Editing a minibinder against formamidopyrimidine-DNA glycosylase

An arginine on a loop of the target stood out at this site: the starting binder met it with hydrogen bonds, an aromatic ring and an opposite charge. The target was formamidopyrimidine-DNA glycosylase from Actinomycetota, an enzyme that removes oxidized bases from DNA, and the binder was a 94-residue minibinder. All structures and binding effects described here were computed, and none was measured.

Target sequence: MPELPEVETTRRFLVPALEGRTITAVSIRRLRMVRRQARPGDFADRVIGCRIEQIDRHGKFLLAKLSTDVTWVTHLGMSGSVRLAVAGDPEDPHTNVVIRLDDATECRMVDPRTFGFVAAFLPDEMAAGSLAGLGPDALDDLPTTAVLRARMEGRAVPIKPLLLDQAFLAGLGNIYADEVLFRSGIAPSRRAGSLERDEVKRLRGAIRPILEAGLRHGGTSLDDLAYLLPDGRAGDYLSRLMVYGREDRPCRRCGTPIRRAVLRQRSTFWCPECQA

Starting binder sequence: MSREERIEELEQEFLDDLDALVRSGGDRRLFERARRSLRRLLDALTEEERSEEVQDFFDLFEDTGGMPFIPNPKYTEVDIFREYIEVIRRARRR

In silico complex, binder last:
Amino acid sequence: MPELPEVETTRRFLVPALEGRTITAVSIRRLRMVRRQARPGDFADRVIGCRIEQIDRHGKFLLAKLSTDVTWVTHLGMSGSVRLAVAGDPEDPHTNVVIRLDDATECRMVDPRTFGFVAAFLPDEMAAGSLAGLGPDALDDLPTTAVLRARMEGRAVPIKPLLLDQAFLAGLGNIYADEVLFRSGIAPSRRAGSLERDEVKRLRGAIRPILEAGLRHGGTSLDDLAYLLPDGRAGDYLSRLMVYGREDRPCRRCGTPIRRAVLRQRSTFWCPECQA
Amino acid sequence: MSREERIEELEQEFLDDLDALVRSGGDRRLFERARRSLRRLLDALTEEERSEEVQDFFDLFEDTGGMPFIPNPKYTEVDIFREYIEVIRRARRR
Repeated sequence: MPELPEVETTRRFLVPALEGRTITAVSIRRLRMVRRQARPGDFADRVIGCRIEQIDRHGKFLLAKLSTDVTWVTHLGMSGSVRLAVAGDPEDPHTNVVIRLDDATECRMVDPRTFGFVAAFLPDEMAAGSLAGLGPDALDDLPTTAVLRARMEGRAVPIKPLLLDQAFLAGLGNIYADEVLFRSGIAPSRRAGSLERDEVKRLRGAIRPILEAGLRHGGTSLDDLAYLLPDGRAGDYLSRLMVYGREDRPCRRCGTPIRRAVLRQRSTFWCPECQA
Repeated sequence: MSREERIEELEQEFLDDLDALVRSGGDRRLFERARRSLRRLLDALTEEERSEEVQDFFDLFEDTGGMPFIPNPKYTEVDIFREYIEVIRRARRR
């Protein structure tokens, strides 16, 4: 699943290609991709003819501000990626949405599982609780240690499930949550309210370096190559993971075999010697 | 109640909560209710039954709950999760 580093990498590719351009055509090849619209035609009707003013991100959502009051929202789901192409170029398998620009560039949503979506929301629809339900962005709006401690106080939920809660902190998923916990030396099963001030400081201090490391390498493309960069290259962070997907392999720091268990419905990887 | 009957009941509870959430356009309280019913369903599964596909299913729900749900009767979120419920059922029957 694309997480903050993959979505931000995608955003950074899209900015020079899309900002300032006018959308001239939309092709919806799979109606499931527009399931968040009241009518199947609403997405195209609302975005065609608009100039793309700014491409933002919050958590795992791409948010394109259009020259009208419409926001074009994209979520990549579990297996989605964005491909940049020129009109007429051969399409990747599972190209589900094609958005053509005034320079014949195409922004293509490739999603074999169709779990992602695109939507064009009016301001009232955006205000109806969408972003109000998301926590602060883990990269661009990371709360202070004191704020994080206050929000964790008294909570019995284990720290990993809390980090995955997009209402608590937006952008972390299974990969980067495990890597953050490894870097901070905190066991994923620790109850959030049990973390001491110094432990919360280490947790907070690990988030940005881990996310930035993912960004520097274009994100993590797993073996299924579901996530790819918009130019079709694989992200390069997989070989640098310290714990995620490394069950029974030696910890890169201490040599102890990496453990795997299911914690609150999620595969969780950690080093039992480095994390407490 | 048999384990299979309990799981079927939990599946229906989640689908009902999800339908209510979708119909509300993304009400935060209904999202939390659906999240709890999904968690109860997944907790009733064995580790083997909680395949990577099942975990992807949970991740999808968690990640998209903060954006509006505007119903599309033909291709609703409920239909996607019904497909995943069928994957879980097949895995249990083996």

That arginine was the target's Arg36. Nearby lay Arg32, Arg35 and a hydrophobic patch including Phe61, Val73 and Phe117, while Met78, Arg113, Phe115, Gln265 and Arg266 extended the site. The binder covered this surface with its second, third and fourth helices and the loop between the last two. Each round was compared with the reference, meaning the best design up to that point, initially the starting binder.

Round 1 changed the binder's Glu53 to Pro, which was predicted to leave a far poorer binder. Glu53, early in the third helix, had only grazed the target's Arg113, yet the variant could not be placed on the target with confidence. Proline removes the charge, restricts the backbone and lacks an amide hydrogen, so it may have disturbed the start of a helix that carried much of the interface. The edit was dropped.

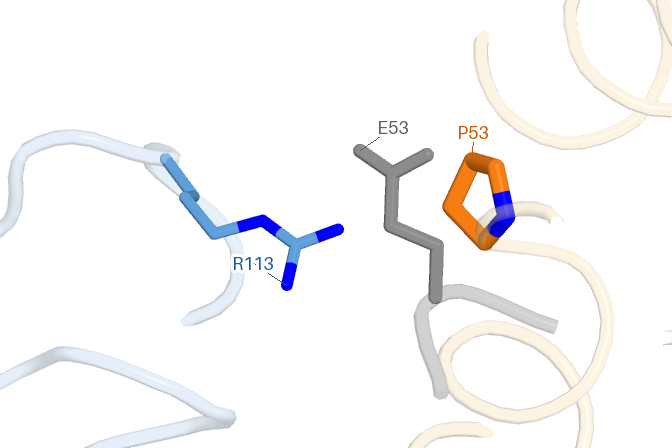
Glu53 to Pro beside the target's Arg113, with the old side chain in gray, the new one in orange and target residues in blue. Dashes in these pictures mark polar contacts in a single prediction; the text goes by what most predictions agree on, which may be fewer bonds.

Upon changing Phe69 to His and Glu77 to His in round 2, the complex was predicted to form much less readily. The binder's loop residue Phe69 had rested against the target's Arg36, and Glu77, in the fourth helix, had formed salt bridges with Arg35 and Arg36. No reliable binding arrangement emerged. Histidine is more polar than phenylalanine and cannot supply glutamate's negative charge, so either edit could have been responsible. Neither was kept.

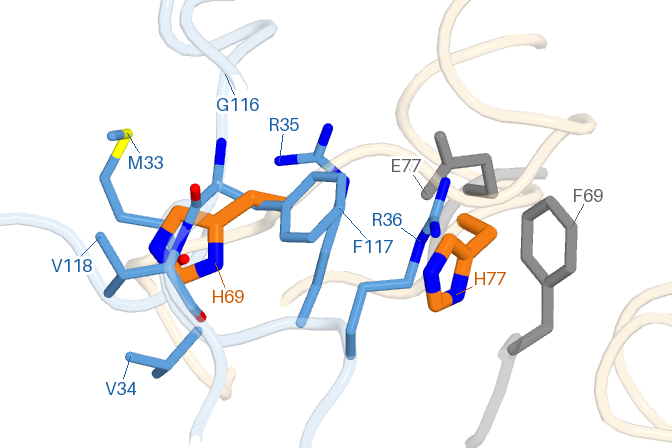
Phe69 to His and Glu77 to His, overlaid on the earlier design's pose, near target residues including Arg35, Arg36 and Phe117.

In round 3, Asp43 to Gly with Glu53 to Asp rendered the modelled binder about as sticky toward the target as before. In the second helix, Gly43 gave up the aspartate's hydrogen bond to the target's Gln265, while Asp53 gained a salt bridge with Arg113. The loss and gain may have offset each other, although contacts also shifted elsewhere. The starting binder remained the reference.

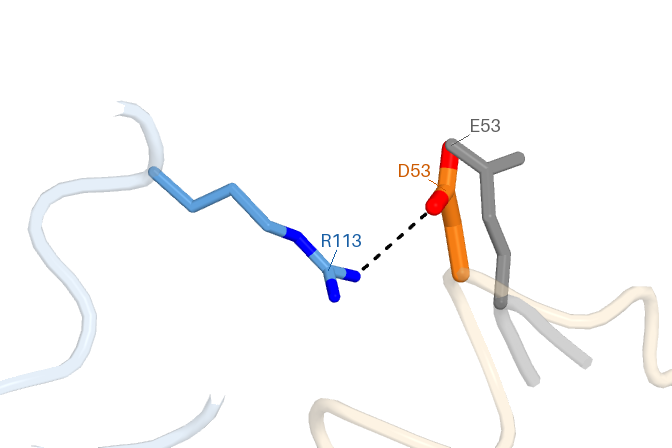
Glu53 to Asp beside the target's Arg113.

Against the reference, round 4's Ile80 to Val was predicted to give a far better binder. This fourth-helix position lay against the target's Arg32, Arg35 and Phe115 both before and after. The differences appeared elsewhere: the binder's Asp63 gained a hydrogen bond to His75 and its Phe31 reached Leu131, while Asp56 lost its salt bridge to Arg113 and Thr64 lost a hydrogen bond to Arg36 and its contact with His75. Valine is also hydrophobic and branched but is one carbon smaller, which plausibly let the binder settle differently. This design became the reference.

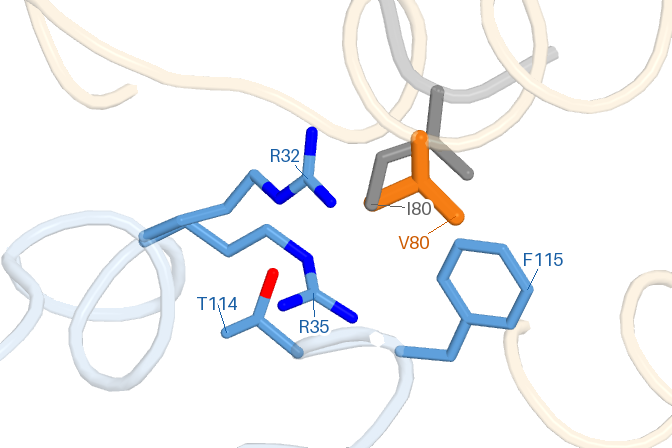
Ile80 to Val among the target's Arg32, Arg35, Thr114 and Phe115.

With Met67 changed to Phe in round 5, the modelled complex formed less readily. From the binder's loop, Met67 had reached the target's Phe61, Leu63, Val73 and Phe117, and its backbone had hydrogen-bonded to Arg36. Phenylalanine lost both the Leu63 contact and that bond. A flexible chain probably fitted this hydrophobic pocket better than a rigid ring, and methionine stayed.

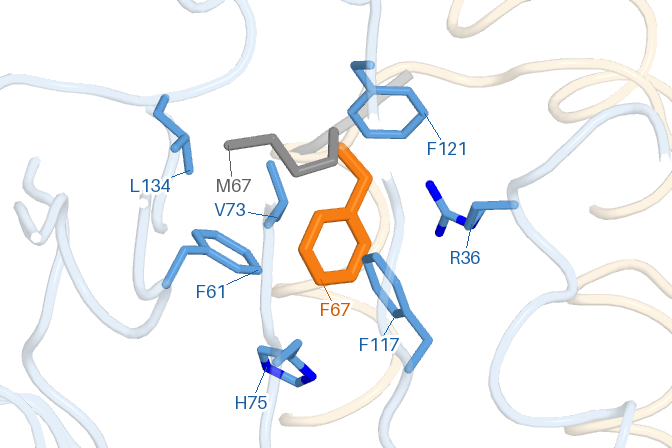
Met67 to Phe near target residues including Arg36, Phe61, Val73 and Phe117.

Round 6, Thr64 to Ala, made the binder much less sticky toward the target in the prediction. This third-helix residue kept its backbone hydrogen bond to the target's Arg36, so its own contacts did not explain the drop. Elsewhere, the binder's Phe31 and Phe69 left Leu131 and its Asn72 left Arg35. Threonine may have helped support the adjoining loop, and it was retained.

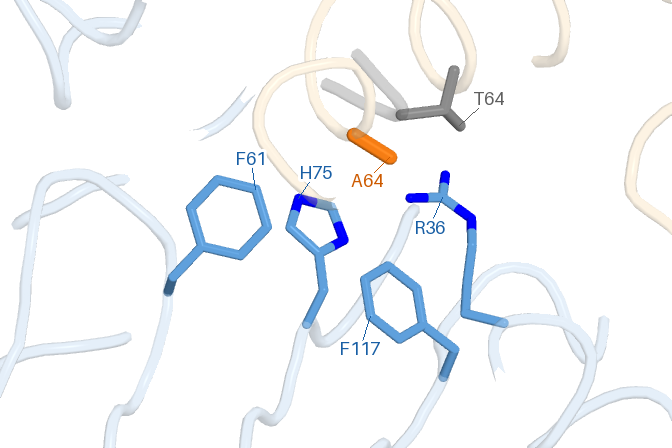
Thr64 to Ala near the target's Arg36, Phe61, His75 and Phe117.

Round 7 tried Glu53 to Asp alone, which was predicted to leave a far poorer binder. Glu53 now formed a salt bridge with the target's Arg113, and aspartate kept it, but the binder's Gln55 lost a hydrogen bond to Ser267 and its Asp59 left Met1. New contacts from Asp56 to Arg113 and Met67 to Leu131 did not compensate. The shorter side chain may have pulled the third helix out of position. In round 3 the same edit had been part of a neutral pair, but with Gly43 and Ile80 present, so its effect may depend on context. Glutamate stayed.

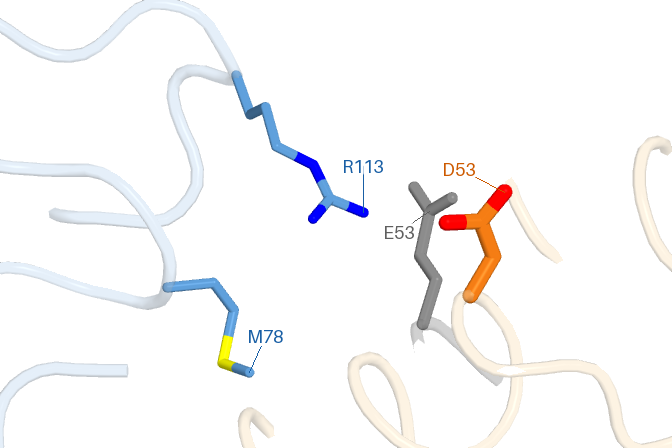
Glu53 to Asp near the target's Met78 and Arg113.

Upon Gly66 to Gln and Lys74 to Met in round 8, the complex was expected to form less readily. At the end of the third helix, Gly66 had only brushed the target, whereas glutamine lay against Leu134. In the loop, Lys74 had lacked a steady partner, whereas methionine reached the target's Pro40. However, the binder's Asp63 lost its hydrogen bond to His75, and Phe31 and Phe69 left Leu131. The added contacts may have come at the expense of the existing fit. Both edits were dropped, their separate effects unknown.

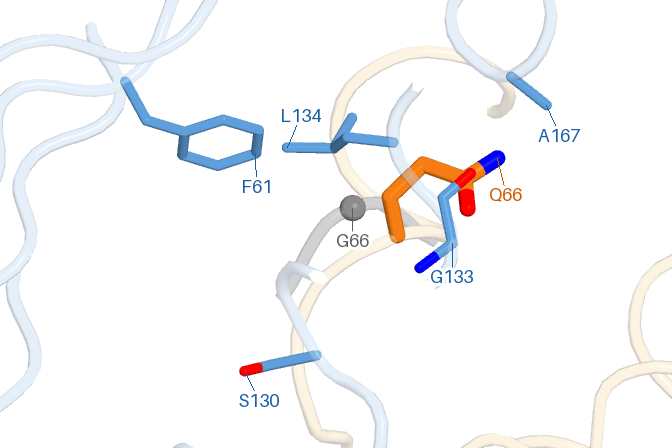
Gly66 to Gln near target residues including Phe61, Ser130 and Leu134.

In round 9, Leu60 to Phe rendered the modelled binder far less sticky. Both side chains sat in the third helix against the target's Gly77, Met78 and Phe115. With the ring present, the binder's Glu53 lost its salt bridge to Arg113, though Asp56 gained one, and Gln55 lost a hydrogen bond to Ser267. The extra bulk probably displaced the helix, so leucine was kept.

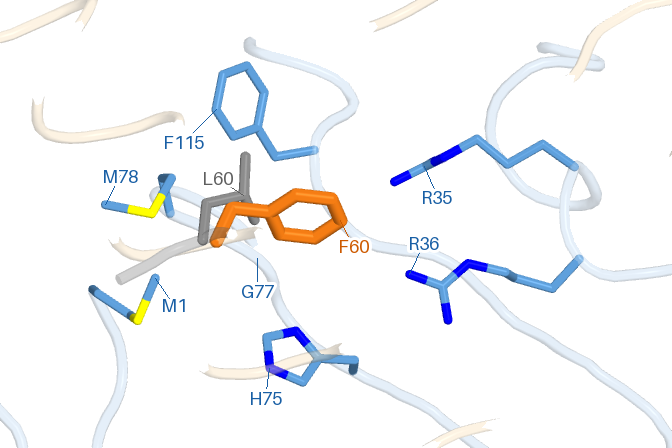
Leu60 to Phe among target residues including Gly77, Met78 and Phe115.

Against the reference, Asp56 to Asn in round 10 was predicted to yield a better binder. In the third helix, Asp56 had touched the target's Met78 and formed a salt bridge with Arg266; asparagine kept only the Met78 contact. The contacts alone did not account for the gain. Possibly a neutral amide cost less to bury beside methionine, or eased repulsion from the binder's Asp59, which already paired with Arg266. The design with Val80 and Asn56 became the reference.

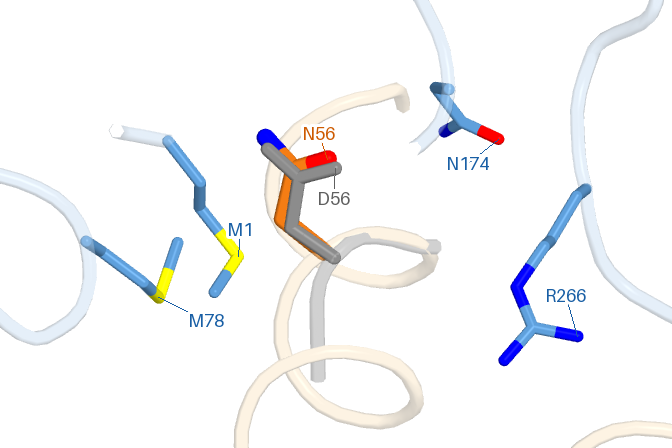
Asp56 to Asn near the target's Met1, Met78, Asn174 and Arg266.

After Phe58 was changed to Tyr in round 11, the modelled complex formed much less readily. The third-helix ring moved from the target's Arg266 to Gln265, the binder's Arg39 came close to the like-charged Arg264, and its Asp63 left His75. The added hydroxyl may have had no room in the original position, forcing a shift. Phenylalanine stayed.

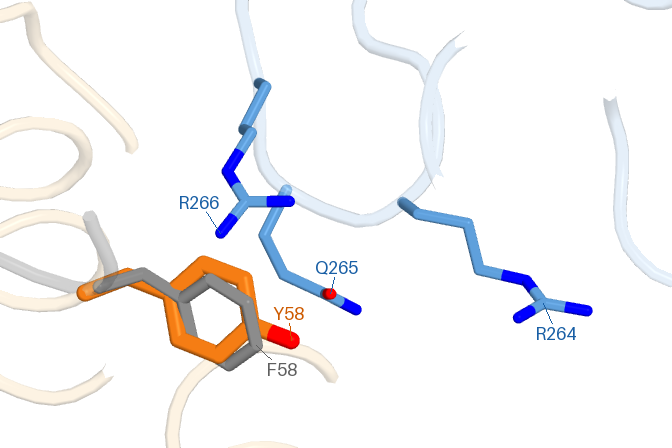
Phe58 to Tyr beside the target's Arg264, Gln265 and Arg266.

In round 12, Leu42 to Tyr with Glu83 to Trp made the binder far less sticky in the prediction. Leu42, in the second helix, had rested on the target's Gln265, and Glu83, in the fourth, had paired with Arg32 and touched Phe115. The variant had no dependable placement. Both edits added bulk and one removed a complementary charge, but their shares could not be separated. Neither was carried forward.

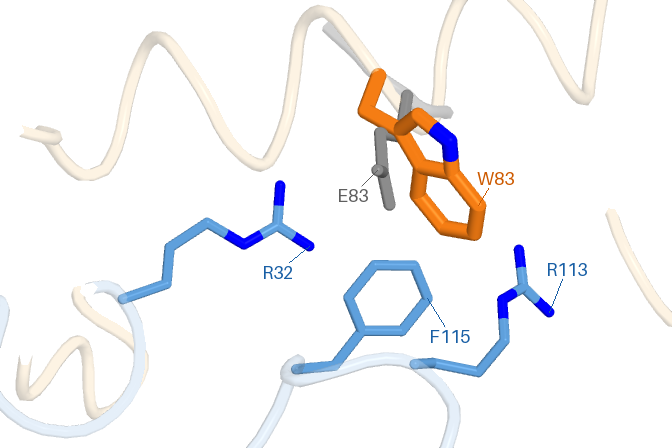
Glu83 to Trp, overlaid on the earlier design's pose, near the target's Arg32, Arg113 and Phe115.

Round 13 combined Arg28 to Glu with Glu62 to Lys and was predicted to leave a far poorer binder. Arg28, in the second helix, had skimmed the target's Ser130, Leu131 and Ala132. Glu62, in the third, had sat near the target's Asp165, so lysine might have relieved a repulsion. Yet no convincing complex was found, and the old contacts did not explain why. The pair was discarded.

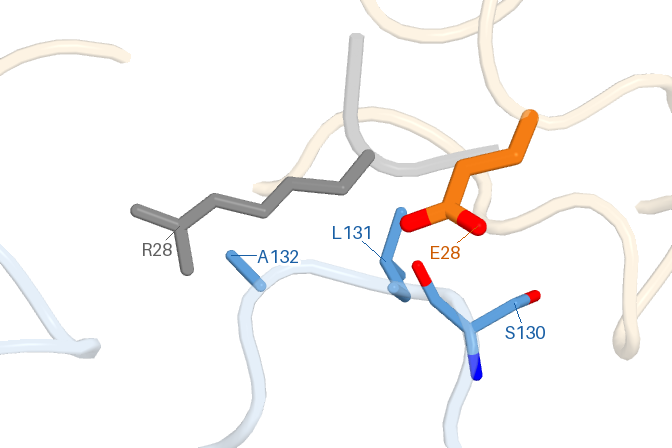
Arg28 to Glu, overlaid on the earlier design's pose, near the target's Ser130, Leu131 and Ala132.

Upon Asp59 to Tyr and Asn72 to Trp in round 14, the complex was predicted to form far less readily. The binder's Asp59 had touched the target's Met1 and formed a salt bridge with Arg266, while Asn72, in the loop, had hydrogen-bonded to the backbone of Val34 and Gln37. The variant's position on the target was left uncertain. Large rings were unlikely to reproduce these short polar links, though either edit might have sufficed to cause the drop. Both were set aside.

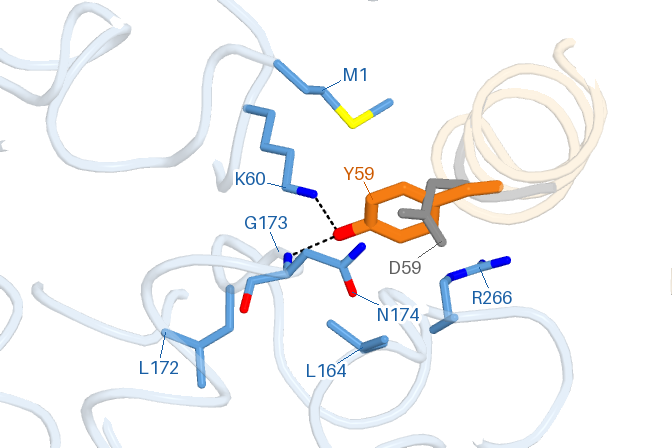
Asp59 to Tyr among target residues including Met1, Lys60, Asn174 and Arg266.

In round 15, Phe69 to Tyr rendered the modelled binder less sticky. The loop ring still lay on the target's Arg36 but no longer reached Leu131, and the binder's Glu83 left Phe115. A hydroxyl may have suited the leucine's nonpolar surface poorly, which would also fit the result with polar histidine in round 2, though that was a paired edit. Phenylalanine stayed.

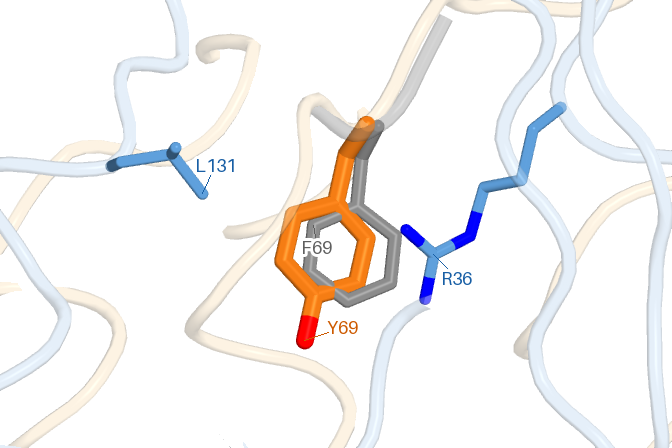
Phe69 to Tyr beside the target's Arg36 and Leu131.

Against the reference, round 16's Glu83 to Asp with Tyr84 to Phe was predicted to give a better binder. In the fourth helix, Asp83 preserved the salt bridge to the target's Arg32 and the contact with Phe115; position 84 had no steady partner before or after. The binder's Asp79 gained a backbone hydrogen bond to Arg32 and Met67 reached Leu131, although Phe31 left it. Slightly smaller side chains may have let the helix sit closer, but neither edit could be credited alone. Both were kept.

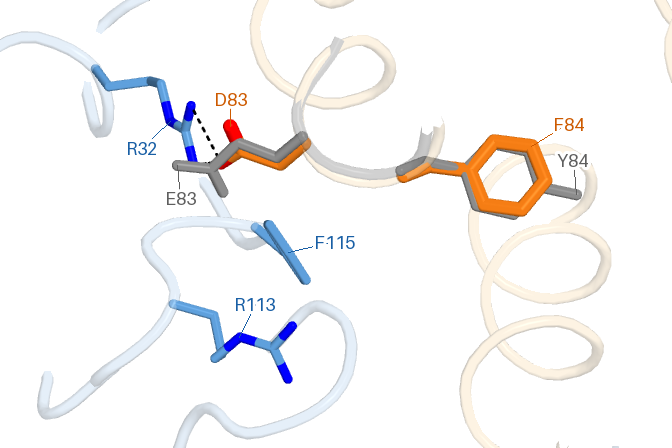
Glu83 to Asp and Tyr84 to Phe near the target's Arg32, Arg113 and Phe115.

This design was the best overall, carrying Asp56 to Asn, Ile80 to Val, Glu83 to Asp and Tyr84 to Phe. It was predicted to bind far better than the starting binder, with a confidently modelled interface.

Final binder sequence: MSREERIEELEQEFLDDLDALVRSGGDRRLFERARRSLRRLLDALTEEERSEEVQNFFDLFEDTGGMPFIPNPKYTEVDVFRDFIEVIRRARRR

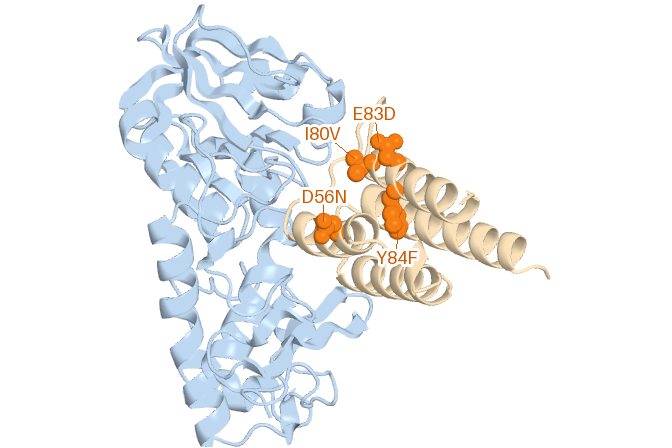
The whole final complex, with the target in pale blue, the binder in pale orange and side chains that differ from the start as orange spheres.

For this target, the predictions favored a binder with acids facing the basic residues: Glu53 at Arg113, Asp59 at Arg266, Asp63 at Lys60, Glu77 at Arg35 and Arg36, and Asp83 at Arg32. Several of these were supported only by contacts or paired edits, and at binder position 56, beside the target's Met78, neutral asparagine was preferred. The hydrophobic positions called for a close fit, with the binder's Leu60 and small Val80 against Phe115, flexible Met67 in the pocket around Phe61 and Phe117, and Phe69 on Arg36. Thr64 and Phe58 were also worth keeping. The predictions disfavored proline or a lone shortening of the acid at 53, aromatic rings at 60 and 67, and added hydroxyls at 58 and 69. Every variant that introduced a larger side chain fared worse, even when it made new contacts.